# A nanobody against a Methanobacterium methyltransferase domain protein

A tyrosine in a loop, two residues from an arginine, marked the site studied here on a methyltransferase small domain-containing protein from Methanobacterium. On one side lay a helix bearing leucine and isoleucine, and on the other a strand. The binder was a 122-residue nanobody. All structures and binding outcomes were computed, not measured.

Target sequence: MINYQGILIKTHESVPQPSLDTYFLLENLNIKRTDEILEIGTGAGLITVYCAQRTRNVVATDISEKSLRCSLANIIANRTYNTQLKKGELFESVENEKFDLIIFNLSQLLATSTDLNPEKLLTGFTKNVRDYLKPEGRFQVLVPGILASEDTVSTIEQNNFMVDLIPHDKSPTGDYIIKVDLKGDS

Starting nanobody: QVQLQESGGGLVQPGGSLRLSCSASGSLSNFYDVGWYRQALGKQRELVANIGNDGSTEYIDSVKGRFTISRDNAKNMVYLQMNSLKPEDTAVYFCNAVKVSEENIYTPHNYWGQGTQVTVSS

Predicted starting complex, target first:
Amino acid sequence: MINYQGILIKTHESVPQPSLDTYFLLENLNIKRTDEILEIGTGAGLITVYCAQRTRNVVATDISEKSLRCSLANIIANRTYNTQLKKGELFESVENEKFDLIIFNLSQLLATSTDLNPEKLLTGFTKNVRDYLKPEGRFQVLVPGILASEDTVSTIEQNNFMVDLIPHDKSPTGDYIIKVDLKGDS
Amino acid sequence: QVQLQESGGGLVQPGGSLRLSCSASGSLSNFYDVGWYRQALGKQRELVANIGNDGSTEYIDSVKGRFTISRDNAKNMVYLQMNSLKPEDTAVYFCNAVKVSEENIYTPHNYWGQGTQVTVSS
Repeated sequence: MINYQGILIKTHESVPQPSLDTYFLLENLNIKRTDEILEIGTGAGLITVYCAQRTRNVVATDISEKSLRCSLANIIANRTYNTQLKKGELFESVENEKFDLIIFNLSQLLATSTDLNPEKLLTGFTKNVRDYLKPEGRFQVLVPGILASEDTVSTIEQNNFMVDLIPHDKSPTGDYIIKVDLKGDS
Repeated sequence: QVQLQESGGGLVQPGGSLRLSCSASGSLSNFYDVGWYRQALGKQRELVANIGNDGSTEYIDSVKGRFTISRDNAKNMVYLQMNSLKPEDTAVYFCNAVKVSEENIYTPHNYWGQGTQVTVSS
């Protein structure tokens, strides 16, 4: 059982526990009460519940059935019923939906699975994310330092995004939040 | 579709007891959580007591030791035994149940009854 600011999370051995990166993402969220949020990779559901308590609604996805069931139990235990859980990779399960904020902890996903290609996932995310953002929407993705390359940042900036890199100083793998806001009209 | 109906509310003197009942359409064993909320005049609806399918219970501090929630899955009933009632317990009491959608097993749905009035006054 984990307690974060009164949020109680029951953990499960086959589901990733909240990590230093999870708390780092939470500490760097800038959410508004009217936000509609997509979280890619719900895991045990800590960020999902945190956001659902403070925003209009949350859609959270995961590729792992065990993670979805664990997150569902925690959503119910914390009474955050403005939440939908869906199974899928990246945006597969949210076609035709748009969000104010999209959150993706890629580092945690990679730490728990050897079958995923990290560069392909990040490329697929950044290539398609604009289609799922409302006007003035934004996203935050936590990546290992090796993926926060100049090429990745340059590609994001060329798609009319404003990019801010937030290093996780205590990360053993040098992880970063890539925080991105949509640029105004140019 | 789930329908919940409360009964057992009424007027009672301080220190008295009431037993609230909630009947559910369909099988209660298919609900993750069932519980009771209350809403006093001019206040927000608040949790009072919850009981999970595993029998685990939760109570707000102000009712601990005085109120007891139970569920009878065979009868599709949820009960709230309220003892040592205080004027502060005066509110409309709502039965609540949480079920996962048959179309999307990962989406919780929150169902409410119509409410039953409990009034504690001398």

Numbering runs sequentially along each chain, without an antibody scheme. Initially, the binder's CDR3 loop rested against target Leu72, Ile76 and Tyr81 and formed a backbone hydrogen bond with target Leu85. CDR1 also reached Ile76, while Glu58 in CDR2 made a salt bridge with target Arg79. Each variant was compared with the parent sequence, the best design up to that point.

## N50Y+V100N+Y106L+T107F

With N50Y+V100N+Y106L+T107F, the complex was predicted to be less stable. Binder Tyr106 had hydrogen-bonded to target Glu65 and packed against Leu68 and Leu85, whereas the other three positions only grazed the target. No reliable pose emerged to show which mutation mattered.

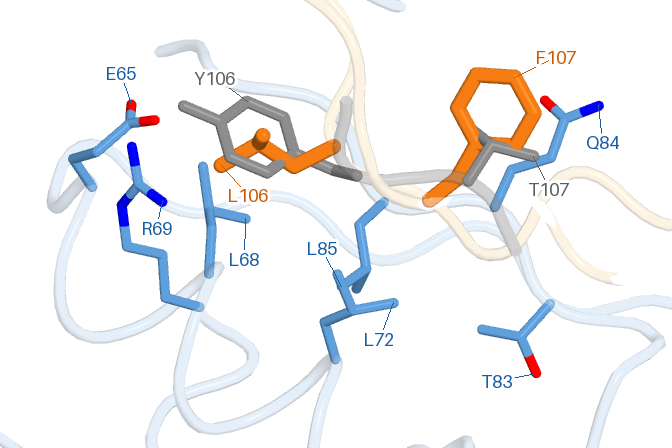
Y106L and T107F near target Glu65, Leu68 and Leu85, with old side chains gray, new ones orange and target residues blue. Only one of the repeated predictions is pictured each time, with dashes for its possible hydrogen bonds; the discussion ignores those that don't recur across predictions.

## P108A+N110S

The computed outcome of P108A+N110S was a gain in binding, and this became the parent sequence. In CDR3, Ala108 kept proline's contacts with target Ile76 and Tyr81 but lost Leu72, while Ser110 stayed against Tyr81. Binder Glu102 gained a salt bridge to target Arg69, although Asp33 loosened from target Ile76 and Tyr106 lost its bond to Glu65. Smaller side chains may have let the loop resettle.

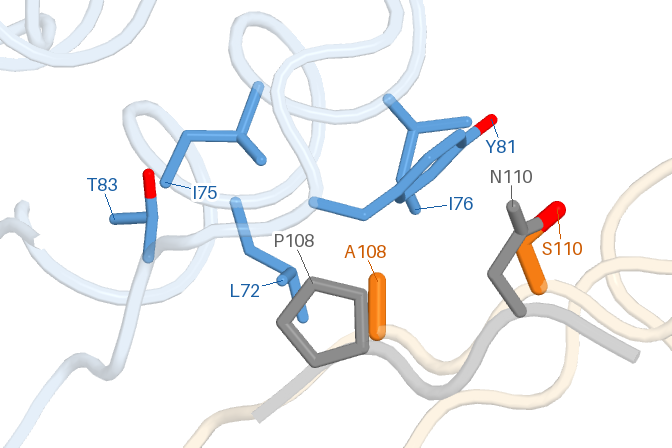
P108A and N110S beside target Leu72, Ile76 and Tyr81.

## V98N+Y106V

With V98N+Y106V in place, the binder fell far below the parent sequence in predicted binding and had no dependable pose. Binder Val98 had packed against target Ile76 and Tyr81, where a polar amide would plausibly be uncomfortable. Tyr106 simultaneously lost its ring, which confounded that reading.

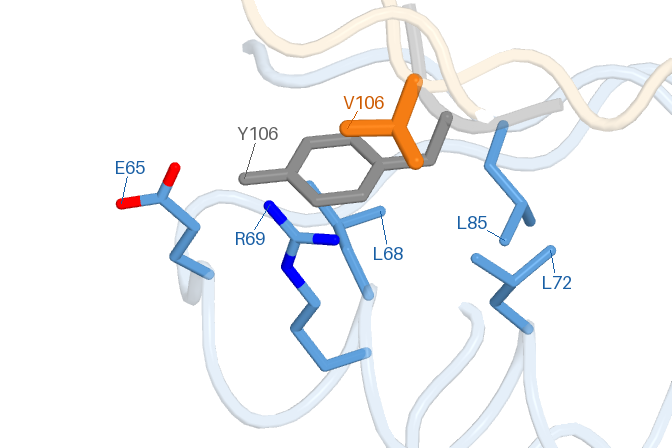
Y106V near target Leu68, Arg69, Leu72 and Leu85.

## Y32N+T107D

When Y32N+T107D was applied, predicted binding dropped sharply. Tyr32 in CDR1 had leaned on target Ile76, and Thr107 on target Gln84. Burying aspartate's charge beside the strand may have been costly, but the variant could not be placed with confidence.

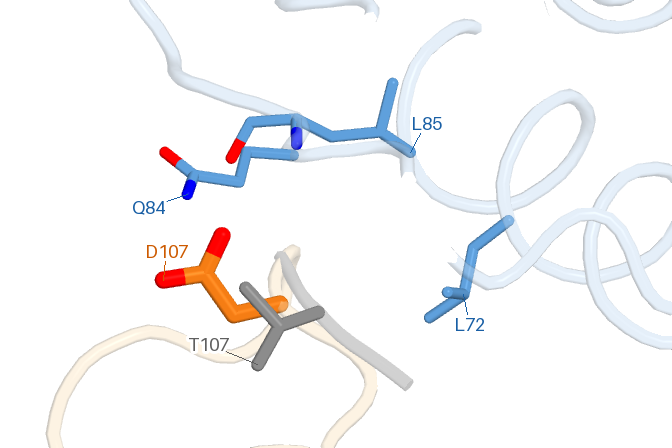
T107D beside target Gln84 and Leu85.

## Y32F+Y106F

The model indicated that Y32F+Y106F weakened the interface, leaving the pose uncertain. Each mutation removed only a hydroxyl. In this parent, neither tyrosine had a side-chain hydrogen bond to the target, so the contacts did not explain the loss.

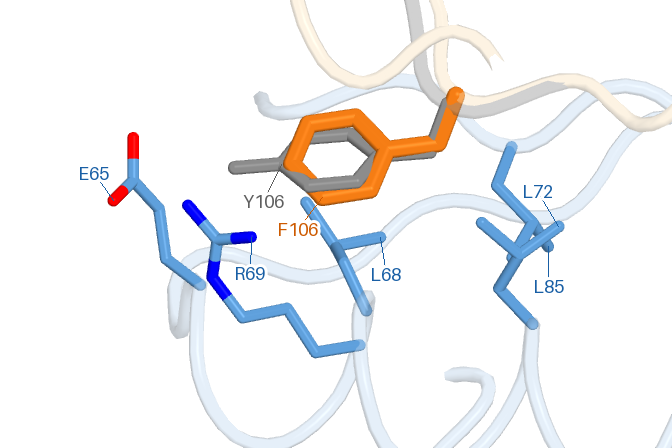
Y106F near target Glu65, Leu68 and Leu85.

## D33L+I105T

With D33L+I105T, the complex was predicted to be more stable, and both mutations were carried forward. Leu33, like the aspartate, only brushed target Ile76, and Thr105 retained contact with target Gln84 and Lys86. Elsewhere, framework Tyr37 met target Arg79 and Tyr106 regained its bond to Glu65, while Glu102 stopped packing against target Arg69. Removing a charge near Ile76, or offering threonine to polar neighbors, could have helped.

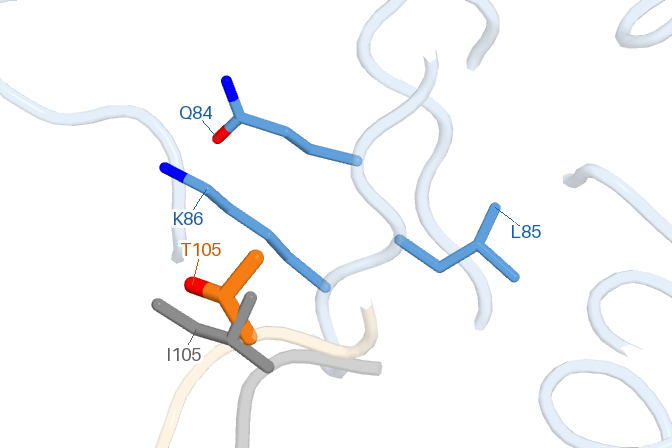
I105T beside target Gln84, Leu85 and Lys86.

## V98L+Y106L

The computed outcome of V98L+Y106L was a large loss of binding, with no trustworthy pose. Both positions remained hydrophobic, so shape may have mattered. Leucine branches farther from the backbone than Val98, which had fitted against target Ile76 and Tyr81.

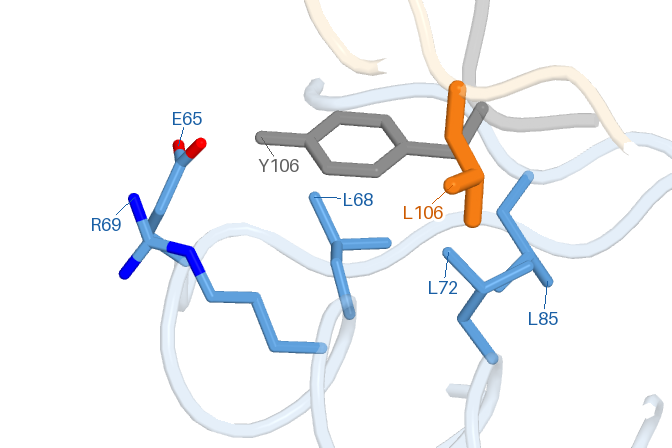
Y106L, overlaid on the earlier pose, near target Leu68, Leu72 and Leu85.

## Y32A+E102L

With Y32A+E102L in place, the binder roughly matched the parent sequence in predicted binding, and the parent was kept. Ala32 gave up the packing on target Ile76, while Leu102, like the glutamate, hardly reached target Leu72. The ring at position 32 therefore seemed dispensable in this combination.

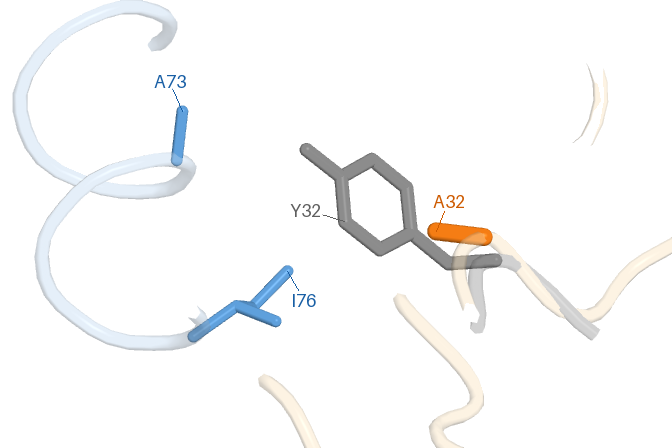
Y32A near target Ala73 and Ile76.

## Y32R+V98I+E102D+S110T

When Y32R+V98I+E102D+S110T was applied, predicted binding fell steeply. Arginine brought charge to a position facing target Ile76, and binder positions 98 and 110, both against target Tyr81, each grew by one carbon. Crowding was possible, though no convincing pose was available to confirm it.

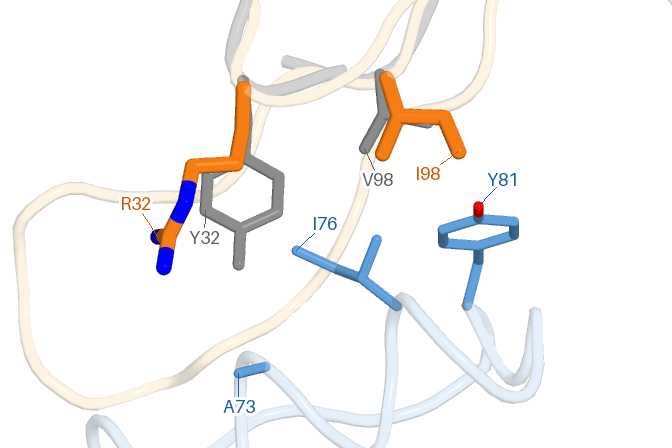
V98I and Y32R, overlaid on the earlier pose, near target Ile76 and Tyr81.

## Y32F+Y106R

The model indicated that Y32F+Y106R greatly weakened the interface, and it settled on no pose. Binder Tyr106 had lain against target Leu68, Leu72 and Leu85, an unpromising setting for a charged group. Y32F may also have contributed.

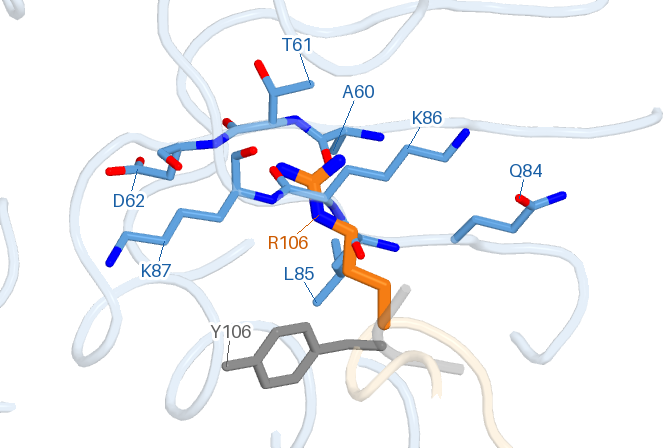
Y106R, overlaid on the earlier pose, near target Asp62, Gln84 and Leu85.

## Y32I+V98F

With Y32I+V98F, the complex was predicted to be less stable, and the binder adopted a different pose. Ile32 still touched target Ile76, but Phe98 exchanged that residue for Leu72 and Ile75 while keeping Tyr81. The ring may have been too large for valine's place.

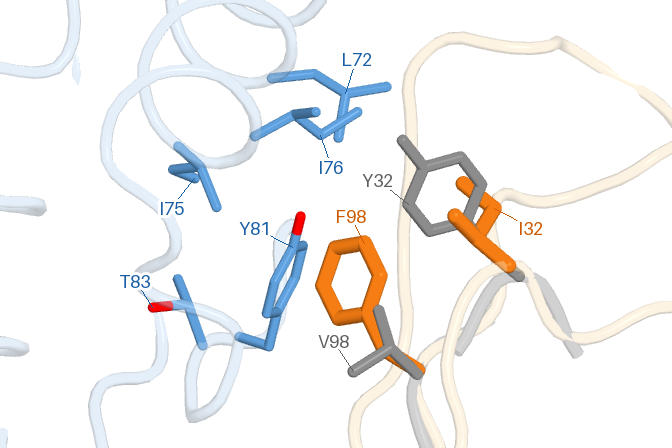
V98F and Y32I near target Leu72, Ile75, Ile76 and Tyr81, with the old binder overlaid on the new pose.

## Y32S+V98I+V100L+T105V

The computed outcome of Y32S+V98I+V100L+T105V was a severe loss of binding, without a credible pose. The mutations shrank Tyr32, enlarged two valines facing the target helix and removed a hydroxyl beside target Gln84 and Lys86. Every variant replacing Val98 had fared worse, although none changed it alone.

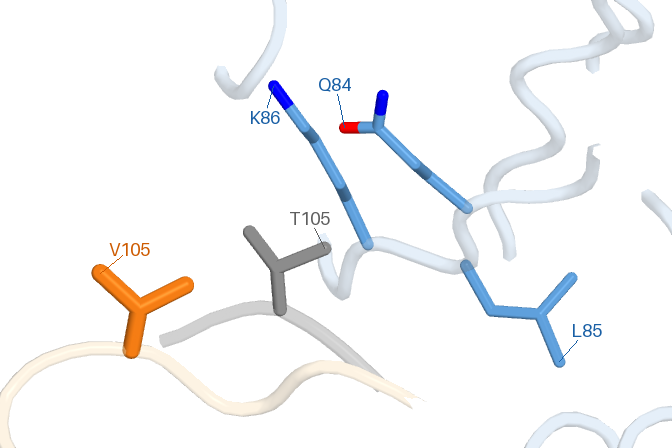
T105V, overlaid on the earlier pose, beside target Gln84 and Lys86.

## Y106F+A108G

With Y106F+A108G in place, the binder trailed the parent sequence badly in predicted binding, and its position was unresolved. Phenylalanine could not hydrogen-bond to target Glu65. Glycine removed the methyl group resting on target Ile76 and Tyr81 and may have made CDR3 too flexible.

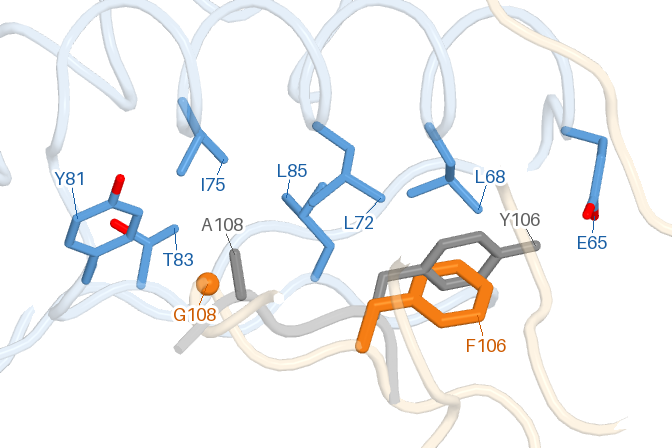
Y106F and A108G near target Glu65, Leu72, Tyr81 and Leu85.

## Y106I

When Y106I was applied, predicted binding rose, establishing a new parent sequence. Ile106 lost the contacts with target Glu65 and Leu68 but kept the packing on Leu72 and Leu85 and the backbone bond to Leu85. The tyrosine hydroxyl was evidently unnecessary, and isoleucine's shape and preference for extended backbone may have suited the strand. Valine and leucine, its close relatives, had lost only alongside other mutations.

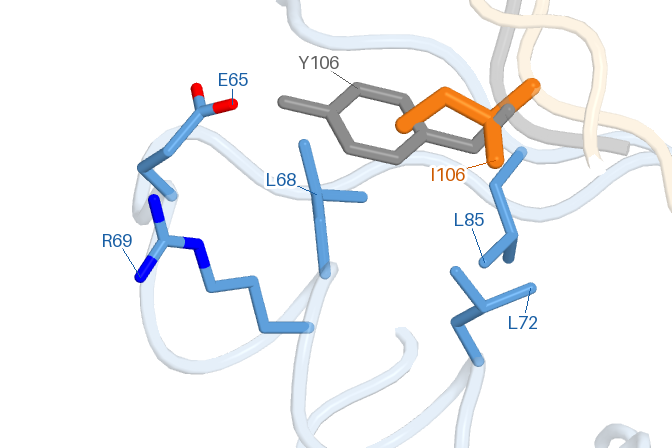
Y106I near target Glu65, Leu68, Leu72 and Leu85.

## S29A+G52S+E103G+H109S

The model indicated that S29A+G52S+E103G+H109S strengthened the interface, and all four were retained. Binder positions 29, 52 and 103 had no persistent target contact before or after, and Ser109, like the histidine, only skimmed target Tyr81. Binder Ser110 gained a hydrogen bond to target Arg79, suggesting an indirect effect through loop conformation.

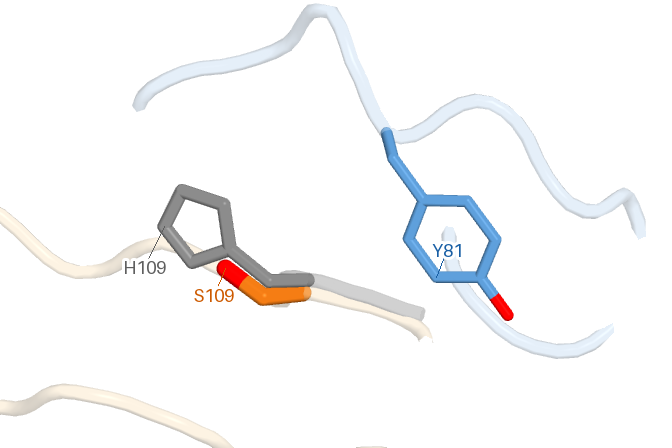
H109S beside target Tyr81.

## L33I

With L33I, the complex was predicted to be about as stable as before, and the parent sequence stood. Both isomers made only glancing contact with target Ile76, so branching probably mattered little here.

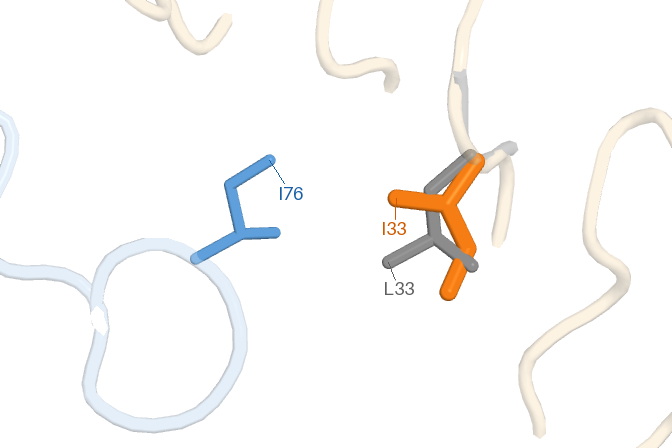
L33I near target Ile76.

## What the predictions favored

The best design combined P108A+N110S, D33L+I105T, Y106I and S29A+G52S+E103G+H109S. Its predicted binding was far better than that of the starting nanobody, and its interface was modelled with confidence.

Final nanobody: QVQLQESGGGLVQPGGSLRLSCSASGSLANFYLVGWYRQALGKQRELVANISNDGSTEYIDSVKGRFTISRDNAKNMVYLQMNSLKPEDTAVYFCNAVKVSEGNTITASSYWGQGTQVTVSS

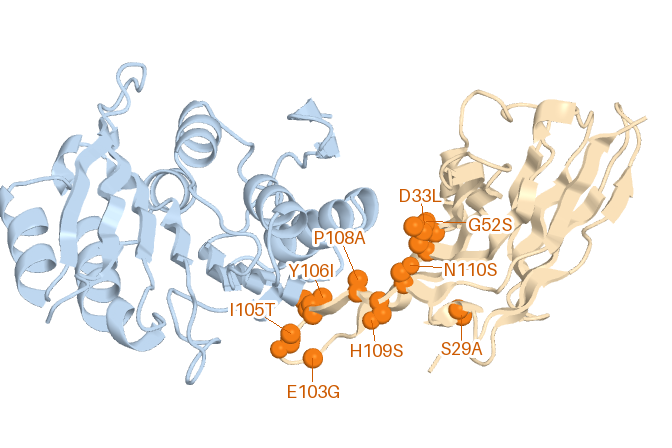
The final complex, with the target pale blue, the binder pale orange and side chains that differ from the start as orange spheres.

The predictions favored compact nonpolar CDR3 side chains on the target's hydrophobic patch: Val98 and Ala108 against Ile76 and Tyr81, Val100 against Leu72, and Ile106 against Leu72 and Leu85, with its backbone bonded to Leu85. Polar contacts bordered this core. Binder Thr105 and Thr107 lay along target Gln84, with Thr105 also reaching Lys86, while target Arg79 formed hydrogen bonds with binder Tyr37 and Ser110 and packed against Trp112. Binder Tyr32 covered Ile76 but appeared less essential.

The changes to avoid, all inferred from combined mutations, were larger or polar residues at binder position 98, charge at 106 or 107, and glycine at 108.